# Wedging a Small Protein into a Tail Fiber's Helix and Strands

The site posed a mixed chemical problem. One target helix showed greasy residues interleaved with charged ones. Beside it, stretches of target backbone had hydrogen-bonding groups to satisfy, and aromatic residues sat further out. A binder had to cover grease, answer charge and pair with backbone all at once.

The target was the short tail fiber protein, a viral protein: MNLQLLEQWHLLSTSERRAKLVEIELACKSVESEAGVAIEPKVYTADGVYAREIFIPKGTALVGEIHLKAQINVVSKGKIRVATEEGVREISAPCTFVSPAGTKRAGYVLEDTVWTTFLPTDKVSDEEVYKEFIAPDYETLDKQLENKECHSLQQQS

The starting design was a 66-residue minibinder: DEEVERELDSMDLVDFIFKRKASVRREMERHGIPLPDPESSSRSRGGWYYAVLLSSEAIEALRRRQ

Computed backbone of the complex, before any changes:
């Protein structure tokens, strides 16, 4: 991450940060055939928790899909610079933190990094957990968050 | 590498990605490292992300993992 990007990110609206995150994702996708790296997650399950652990080599740029729900994250090794809708952080292990619902992350790995995300679910199938936690775009995210608010109000009445 | 980190610090990440892809390909060829197989992407391996290699240090780390 450059110093200009950090300062510019601070000044961006939420909509502008979302657009930039999508742009970064499209850039990664467009060069994947030439520069892609396969990072296979290790999966762990326990009652009510589904965990995905990844090892990310130094020098990797990585852009995750939008998460519909809040998740606990642990960076247990390494150093990574991450941009989200909330801002830019440099994360050095050890670090435990929460990402809010609606988070999309773009990162550049400064040292070999181990990152584990913990998802609250009783599902153990990766396909079912993906459908529960990942939105394909911000329009779908916003519609699902709006529908959840409507359902909660209807149930109360 | 300090030069790569300075470049990252001085330009937009999108621009950095496009500038570095040709450099990474050249480095892999010089070291005799096979180019990435499109079917070996993170998406095809269960990833919920796209991941791309942007430095020679990542090439060495990738070789140690494979």

Its second helix lay on the target helix that carries Ile24, Ala27 and Val31. Its first strand, residues 49 to 53, paired with target backbone, and loops filled in around them. Every structure here was modelled, and every gain, loss or null effect was calculated, not measured. Whether any of these designs really binds is unknown.

## The binder's second helix

The first design made one replacement, valine 14 to alanine. Val14 sat on the second helix and packed on the target's Glu23 and Ile24. Predicted binding was essentially unchanged, so the starting design remained the working design. Ala14 still touched both residues, although binder Phe16 lost its modelled contact with the target's Tyr108. The smaller side chain was apparently enough here.

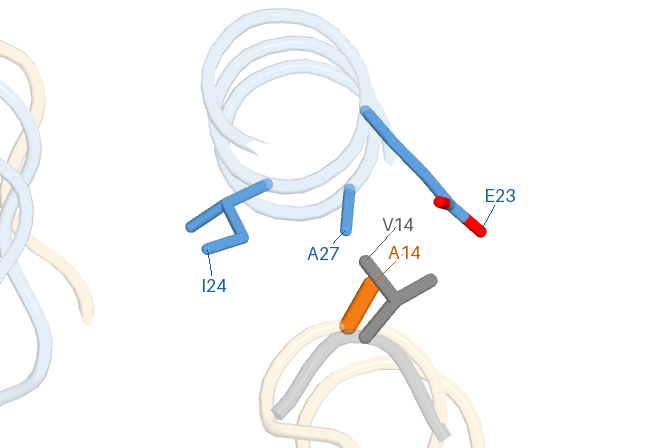
Close-up of valine 14 to alanine, old side chain in gray, new one in orange, and the target's Glu23, Ile24 and Ala27 in blue. Dashes in these pictures mark polar contacts in a single prediction; the text counts only contacts that most of the models share.

The next design combined serine 10 to threonine, isoleucine 17 to arginine and phenylalanine 18 to methionine. Ser10 sat loosely near the target's Asn2 and Gln4, Ile17 packed on Ala27, and Phe18 covered Ala27 and Val31. The trio was less likely to bind, by the model, and was set aside. No reliable arrangement emerged, so there were no new contacts to read. Arginine's charge probably suited the greasy surface at Ala27 poorly, but the three effects cannot be separated.

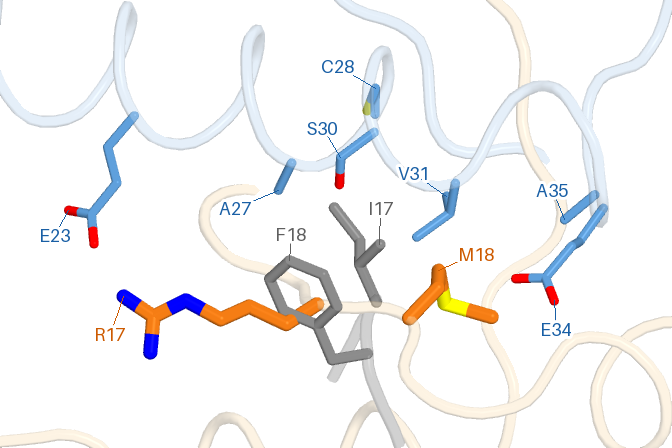
Close-up of phenylalanine 18 to methionine and isoleucine 17 to arginine, laid onto the earlier design's pose, with the target's Glu23, Ala27, Cys28, Ser30, Val31, Glu34 and Ala35.

## The loop and the pairing strand

Attention moved to the loop before the strand, with glycine 47 to serine. Gly47 lay near the target's Ile39, Pro41 and Arg52 without firm contact. The modelled interaction stayed about as strong, and the working design did not change. Ser47 remained only loosely near Ile39. Elsewhere, binder Arg43 lost its salt bridge with the target's Glu65, while binder Arg64 gained one with Asp112, a trade that may explain the flat result.

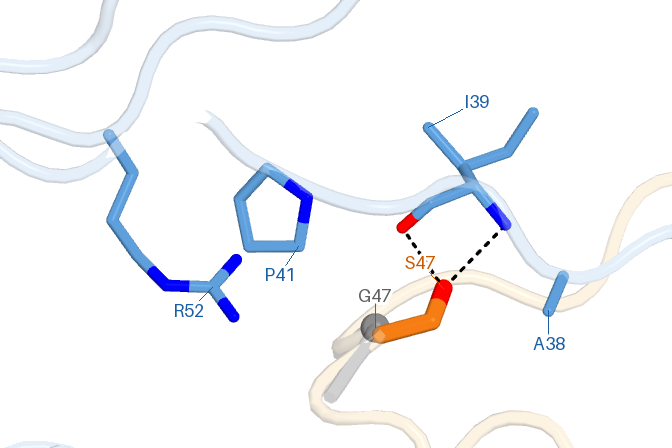
Close-up of glycine 47 to serine, with the target's Ala38, Ile39, Pro41 and Arg52.

Another design joined glycine 46 to valine, tyrosine 50 to phenylalanine and glutamate 57 to glycine. Gly46 gave a backbone hydrogen bond to the target's Arg52. Tyr50, on the strand, packed on Glu25, Lys29 and Glu32 and paired through its backbone with Val63. Glu57 only neared Lys58. Together the replacements were predicted to destabilize the complex, and none was kept. The model did not settle on an interface. Valine's added bulk may have disturbed the loop at Gly46, though nothing isolates it.

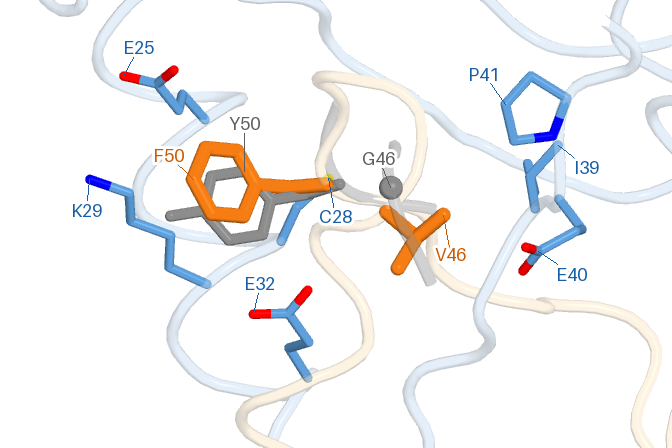
Close-up of tyrosine 50 to phenylalanine and glycine 46 to valine, with the target's Glu25, Cys28, Lys29, Glu32, Ile39, Glu40 and Pro41.

Then came aspartate 1 to glutamate, serine 40 to alanine and leucine 54 to phenylalanine. Asp1 and Ser40 made only passing contact, with the target's Lys58 and Ala38. Leu54, just past the strand, paired with the backbone of Gly59 and packed on Ala61 and Tyr108. Predicted binding was reduced, and the working design stood. With no dependable pose, the contacts could not explain why. One possibility is that a bulky aromatic ring fitted poorly beside Gly59 and Ala61.

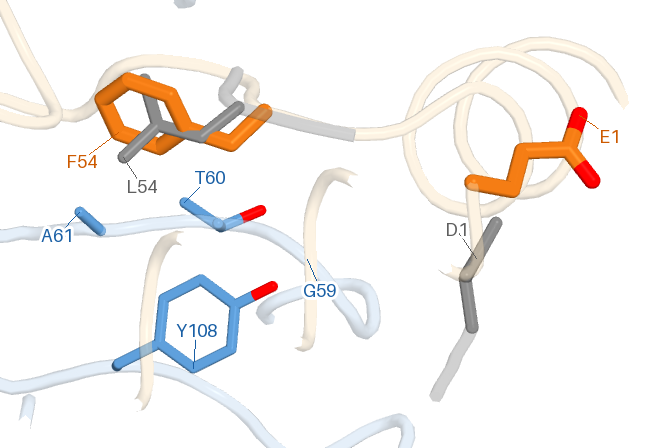
Close-up of leucine 54 to phenylalanine and aspartate 1 to glutamate, with the target's Gly59, Thr60, Ala61 and Tyr108.

The following design carried methionine 11 to serine, tyrosine 50 to asparagine and alanine 58 to serine. Met11 had no lasting target contact, Tyr50 held the position described above, and Ala58, on the third helix, packed on the target's Gly59. The modelled interaction got weaker, and all three were dropped. The predicted interface was again too uncertain to interpret. Asparagine lacks tyrosine's broad aromatic face, a plausible loss beside Glu25, Lys29 and Glu32, but its partners may share the blame.

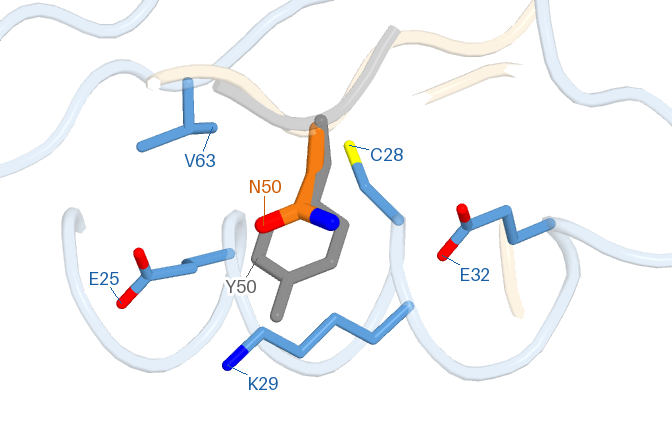
Close-up of tyrosine 50 to asparagine, with the target's Glu25, Cys28, Lys29, Glu32 and Val63.

Proline 36 to serine, tryptophan 48 to arginine and tyrosine 49 to leucine were tried together. Pro36 packed on the target's Glu34, Ala35 and Gly36. Trp48 nestled among Arg52, Leu119, Asp126, Val129, Tyr130 and Ile134, with hydrogen bonds to Asp126 and the backbone of Glu65. Tyr49 packed on Ile39, Ile54 and Leu62, and its side chain hydrogen-bonded to Ile39's backbone. By the model, this design was less likely to bind, and it was not adopted. No trustworthy pose came with it. Exchanging a large aromatic for a positive charge near the target's Arg52 is a likely problem, although the group hides each contribution.

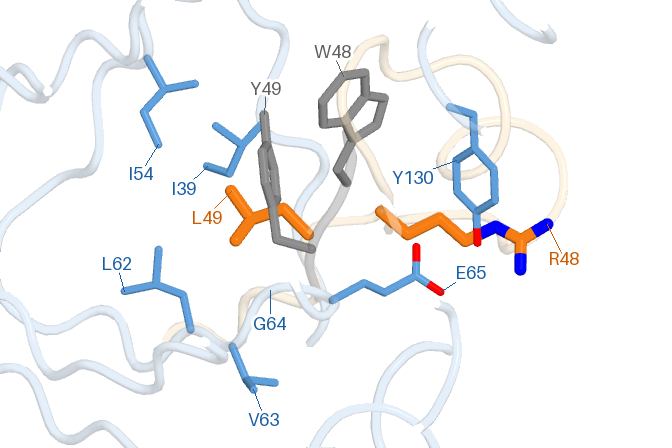
Close-up of tryptophan 48 to arginine and tyrosine 49 to leucine, with the target's Ile39, Ile54, Leu62, Val63, Gly64, Glu65 and Tyr130.

Leucine 53 to tyrosine stood alone. Leu53, on the strand, paired with the backbone of the target's Ala35, but its side chain made no notable contact. This replacement was predicted to stabilize the complex by a large margin, and Tyr53 entered the working design. The pairing with Ala35 survived, and the new side chain packed on Gly59. Tyrosine's greater size probably helped it reach that surface. The whole pose also shifted, however, costing binder Asp9 and Asp12 their salt bridges with the target's Arg81 and Lys20.

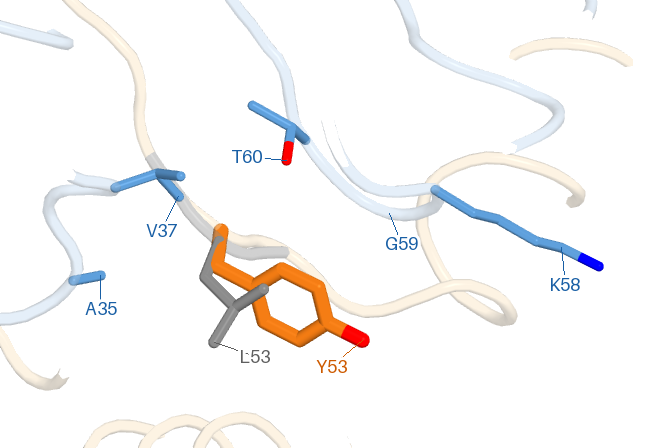
Close-up of leucine 53 to tyrosine, with the target's Ala35, Val37, Lys58, Gly59 and Thr60.

## From the strand back to the helix

On that background came phenylalanine 18 to asparagine, methionine 28 to leucine and leucine 54 to tyrosine. After the shift, Phe18 packed on the target's Glu34, Met28 on Ala35, and Leu54 on Ala61 while still pairing with Gly59. Predicted binding fell sharply, and the working design was retained. The model offered no firm interface to inspect. Tyrosine 54, like phenylalanine before it, may have been too bulky, but here too it had company.

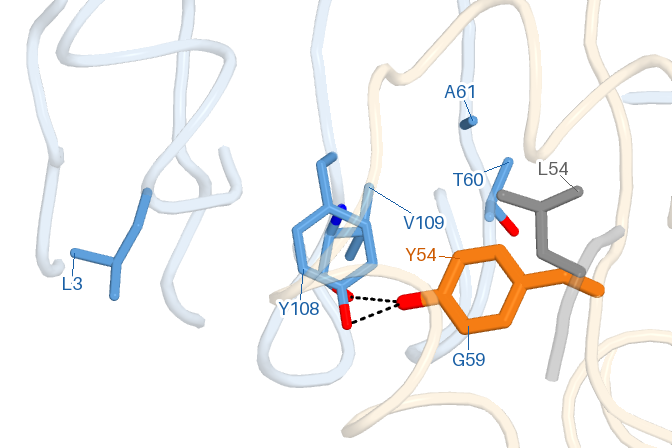
Close-up of leucine 54 to tyrosine, with the target's Leu3, Gly59, Thr60, Ala61, Tyr108 and Val109.

Next, valine 14 to alanine returned with phenylalanine 18 to leucine and lysine 21 to isoleucine. In the shifted pose Val14 packed on the target's Val31, Phe18 on Glu34, and Lys21 formed a salt bridge with Glu34. The modelled interaction got plainly stronger, and all three replacements joined Tyr53 in the working design. The pose moved once more. Ala14 now packed on Trp9 and Lys20, Leu18 on Lys20, Glu23 and Ile24, and Ile21 on Ala27, Cys28 and Val31. Greasy side chains seemed to suit this face of the target helix, though credit belongs to the group.

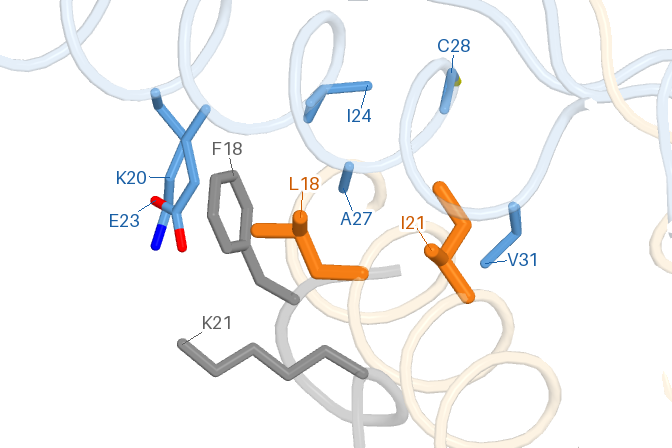
Close-up of phenylalanine 18 to leucine and lysine 21 to isoleucine, the old binder laid onto the new pose, with the target's Lys20, Glu23, Ile24, Ala27, Cys28 and Val31.

## Two loops

Glycine 47 to alanine was tested by itself. Gly47 now lay loosely near the target's Glu65 and Tyr130. The model saw no real difference in binding, and glycine stayed. Ala47 kept the same slight contacts, as might be expected from so small a change.

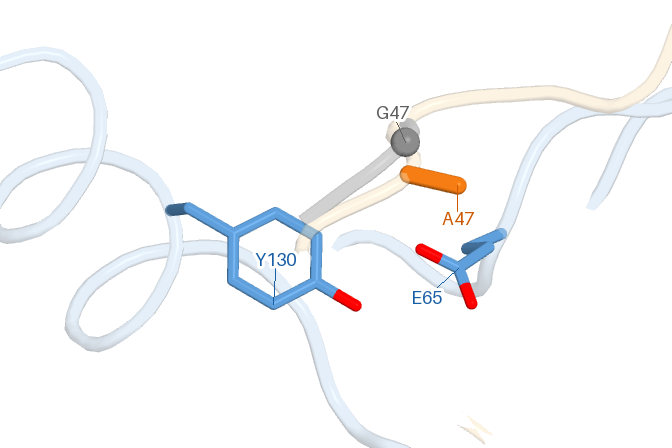
Close-up of glycine 47 to alanine, with the target's Glu65 and Tyr130.

Aspartate 12 to valine changed the loop between the first two helices, where Asp12's side chain hydrogen-bonded to the backbone of the target's Trp9. Predicted binding held level, and aspartate was retained. Val12 packed on Gln8 and Trp9 instead. Greasy contact may have compensated for the lost hydrogen bond.

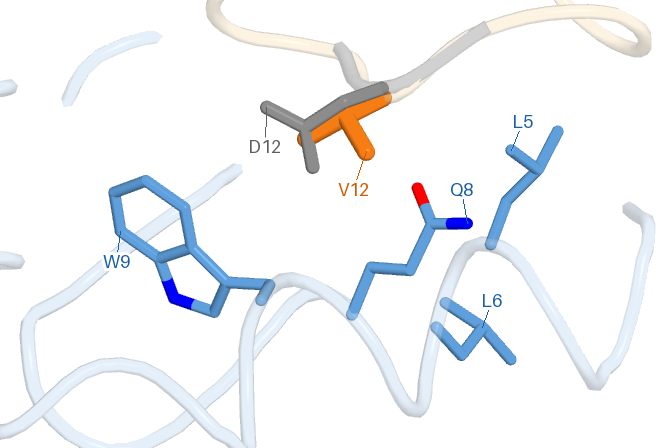
Close-up of aspartate 12 to valine, with the target's Leu5, Leu6, Gln8 and Trp9.

## Helix, turn and strand together

One design spanned three elements: isoleucine 21 to lysine, proline 36 to serine and tyrosine 53 to leucine. Ile21 packed on the target's Ala27, Cys28 and Val31. Pro36 sat loosely by Lys29, Ser30 and Ser33, and Tyr53 paired with Ala35 and packed on Gly59. The complex was predicted to be far less stable, so the working design was left alone. Lys21 kept Val31 and gained a salt bridge with Glu34, and Ser36 hydrogen-bonded to the backbone of Glu32 and Gly36. Leu53, though, lost its pairing with Ala35 as the pose shifted. That lost pairing is a reasonable suspect, not a proven cause.

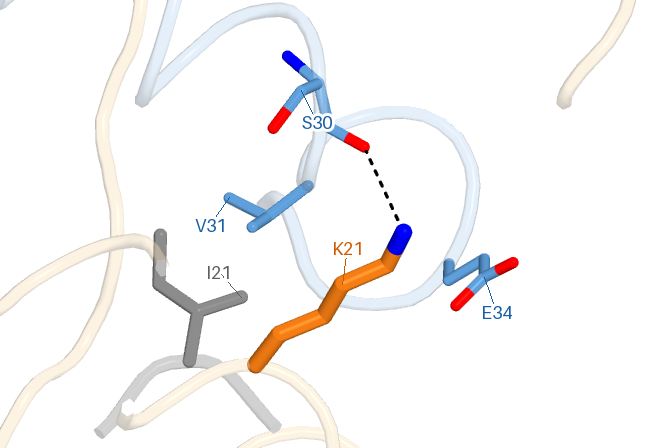
Close-up of isoleucine 21 to lysine, the old binder laid onto the new pose, with the target's Ser30, Val31 and Glu34.

A second such design used proline 36 to serine, tyrosine 49 to methionine and tyrosine 53 to isoleucine. The old residues held the contacts already described, with Tyr49 still on Ile39, Ile54 and Leu62. This version was more likely to bind, by the model, a clear gain, and all three replacements were carried forward. Ser36 paired with the backbone of the target's Ser30 and hydrogen-bonded to Ser33. Met49 kept Ile54 and Leu62 but gave up Ile39, while Ile53 kept its pairing and packed on Ala35 and Gly59. The small, polar serine probably suited the target's serines, but the gain cannot be divided among the three.

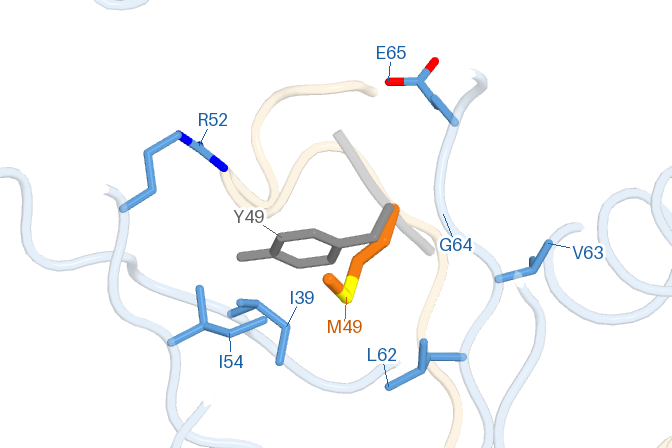
Close-up of tyrosine 49 to methionine, with the target's Ile39, Arg52, Ile54, Leu62, Val63, Gly64 and Glu65.

## Helix ends and neighboring loops

Aspartate 9 to asparagine, glutamate 29 to arginine and glycine 47 to alanine came next. Asp9 formed a salt bridge with the target's Arg81, Glu29 touched nothing steadily, and Gly47 lay near Ile39, Pro41 and Arg52. Binding was predicted to be about the same, and nothing was adopted. Asn9 hydrogen-bonded to Arg81, and Ala47 packed on Ile39. That retained polar link may have cushioned the loss of charge.

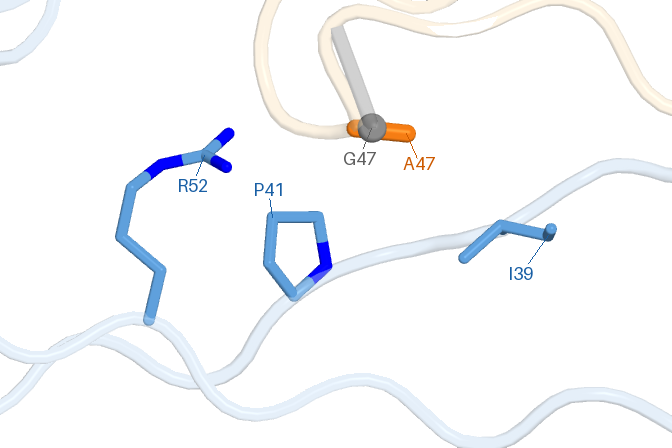
Close-up of glycine 47 to alanine, with the target's Ile39, Pro41 and Arg52.

Aspartate 9 to asparagine then appeared with isoleucine 17 to threonine and serine 23 to isoleucine. Asp9 held Arg81 as before, Ile17 packed on the target's Ala61 and Gly107, and Ser23 had no steady partner. The model again registered no meaningful change, and the working design continued. Asn9 kept a hydrogen bond to Arg81 and added one from its backbone to the target's Asn2. Thr17 sat only loosely near Ile24 and Ala61, so the contacts do not fully explain the neutral result.

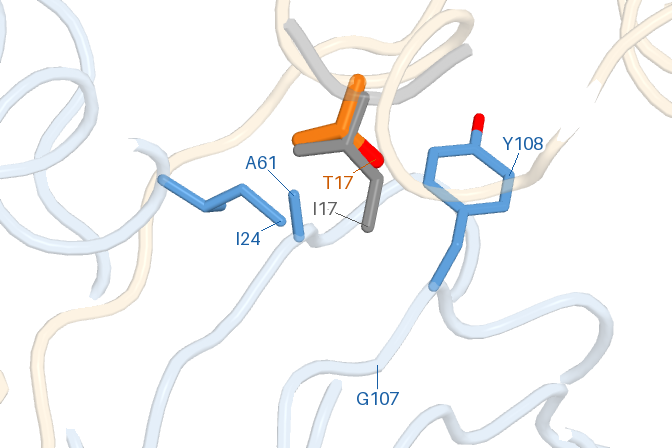
Close-up of isoleucine 17 to threonine, with the target's Ile24, Ala61, Gly107 and Tyr108.

Methionine 28 to tyrosine, isoleucine 33 to asparagine and arginine 65 to tyrosine all altered the surroundings of the target's Glu34. Met28 packed on Val31 and Glu34, Ile33 packed on Glu34, and Arg65 formed a salt bridge with it. The modelled interaction became much weaker, and the replacements were rejected. Tyr28 kept only Val31, Asn33 had no steady contact, and Tyr65 moved to the target's Lys42, Phe55, Val114 and Glu53 in a shifted pose. Leaving Glu34's charge without its arginine partner may have hurt, but the three changes remain entangled.

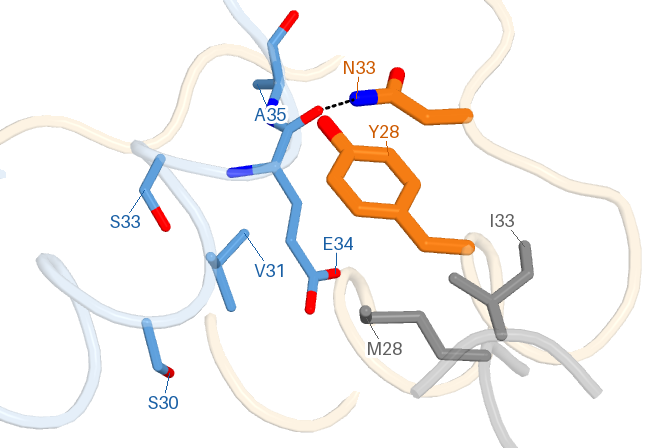
Close-up of methionine 28 to tyrosine and isoleucine 33 to asparagine, with the target's Ser30, Val31, Ser33, Glu34 and Ala35.

Leucine 35 to asparagine probed the loop after the second helix, where Leu35 sat loosely near the target's Ser30. Predicted binding did not move appreciably, and leucine stayed. Asn35 packed on Ser30, while binder Arg25 lost its contact with Ala27. Those small shifts may have offset each other.

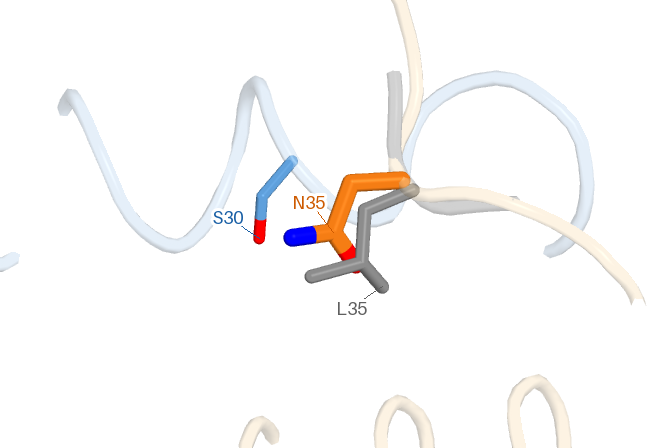
Close-up of leucine 35 to asparagine, with the target's Ser30.

## The assembled interface

The overall best was therefore the working design with Ala14, Leu18, Ile21, Ser36, Met49 and Ile53, predicted to bind far better than the starting design: DEEVERELDSMDLADFILKRIASVRREMERHGIPLSDPESSSRSRGGWMYAVILSSEAIEALRRRQ

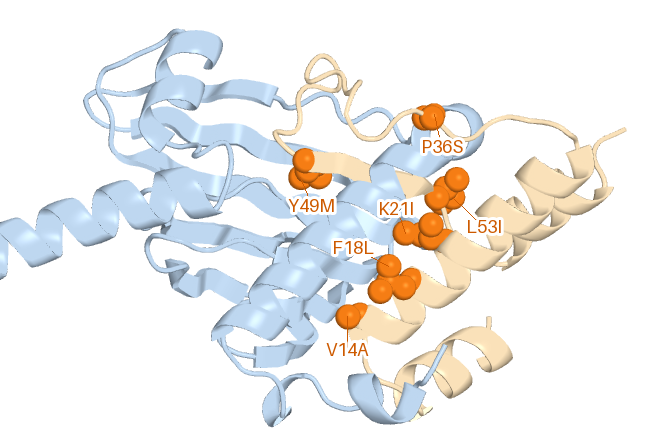
The whole final complex, target in pale blue and binder in pale orange, with the side chains that differ from the start as orange spheres.

## What this target wants from a binder

The predictions favored a greasy second helix: a small residue at 14, leucine at 18 and isoleucine at 21, against the target's Ile24, Ala27 and Val31. Only alanine 14 was tested alone, and it was neutral in the starting design. Arginine at 17 is best avoided, with the caution that it was tried only in company.

On the strand, position 53 needed to pair with the target's Ala35 and reach Gly59. Tyrosine did so with a large predicted gain of its own, and isoleucine did so within a successful group. Methionine at 49 and serine at 36 also belonged to that group, yet serine 36 appeared in losing groups too, so its value depended on context.

The predictions also favored keeping Trp48 among the target's Tyr130 and its neighbors, Tyr50 beside Lys29, Leu54 by Gly59, and Arg65 opposite Glu34. Designs that replaced these residues all did worse, though never through a single change. Bulky aromatics at 54 look especially doubtful.

Positions 12, 35 and 47 tolerated the single replacements tried, and asparagine at 9 was neutral within its groups. They offer room to vary, but the replacements tried there brought no predicted gain.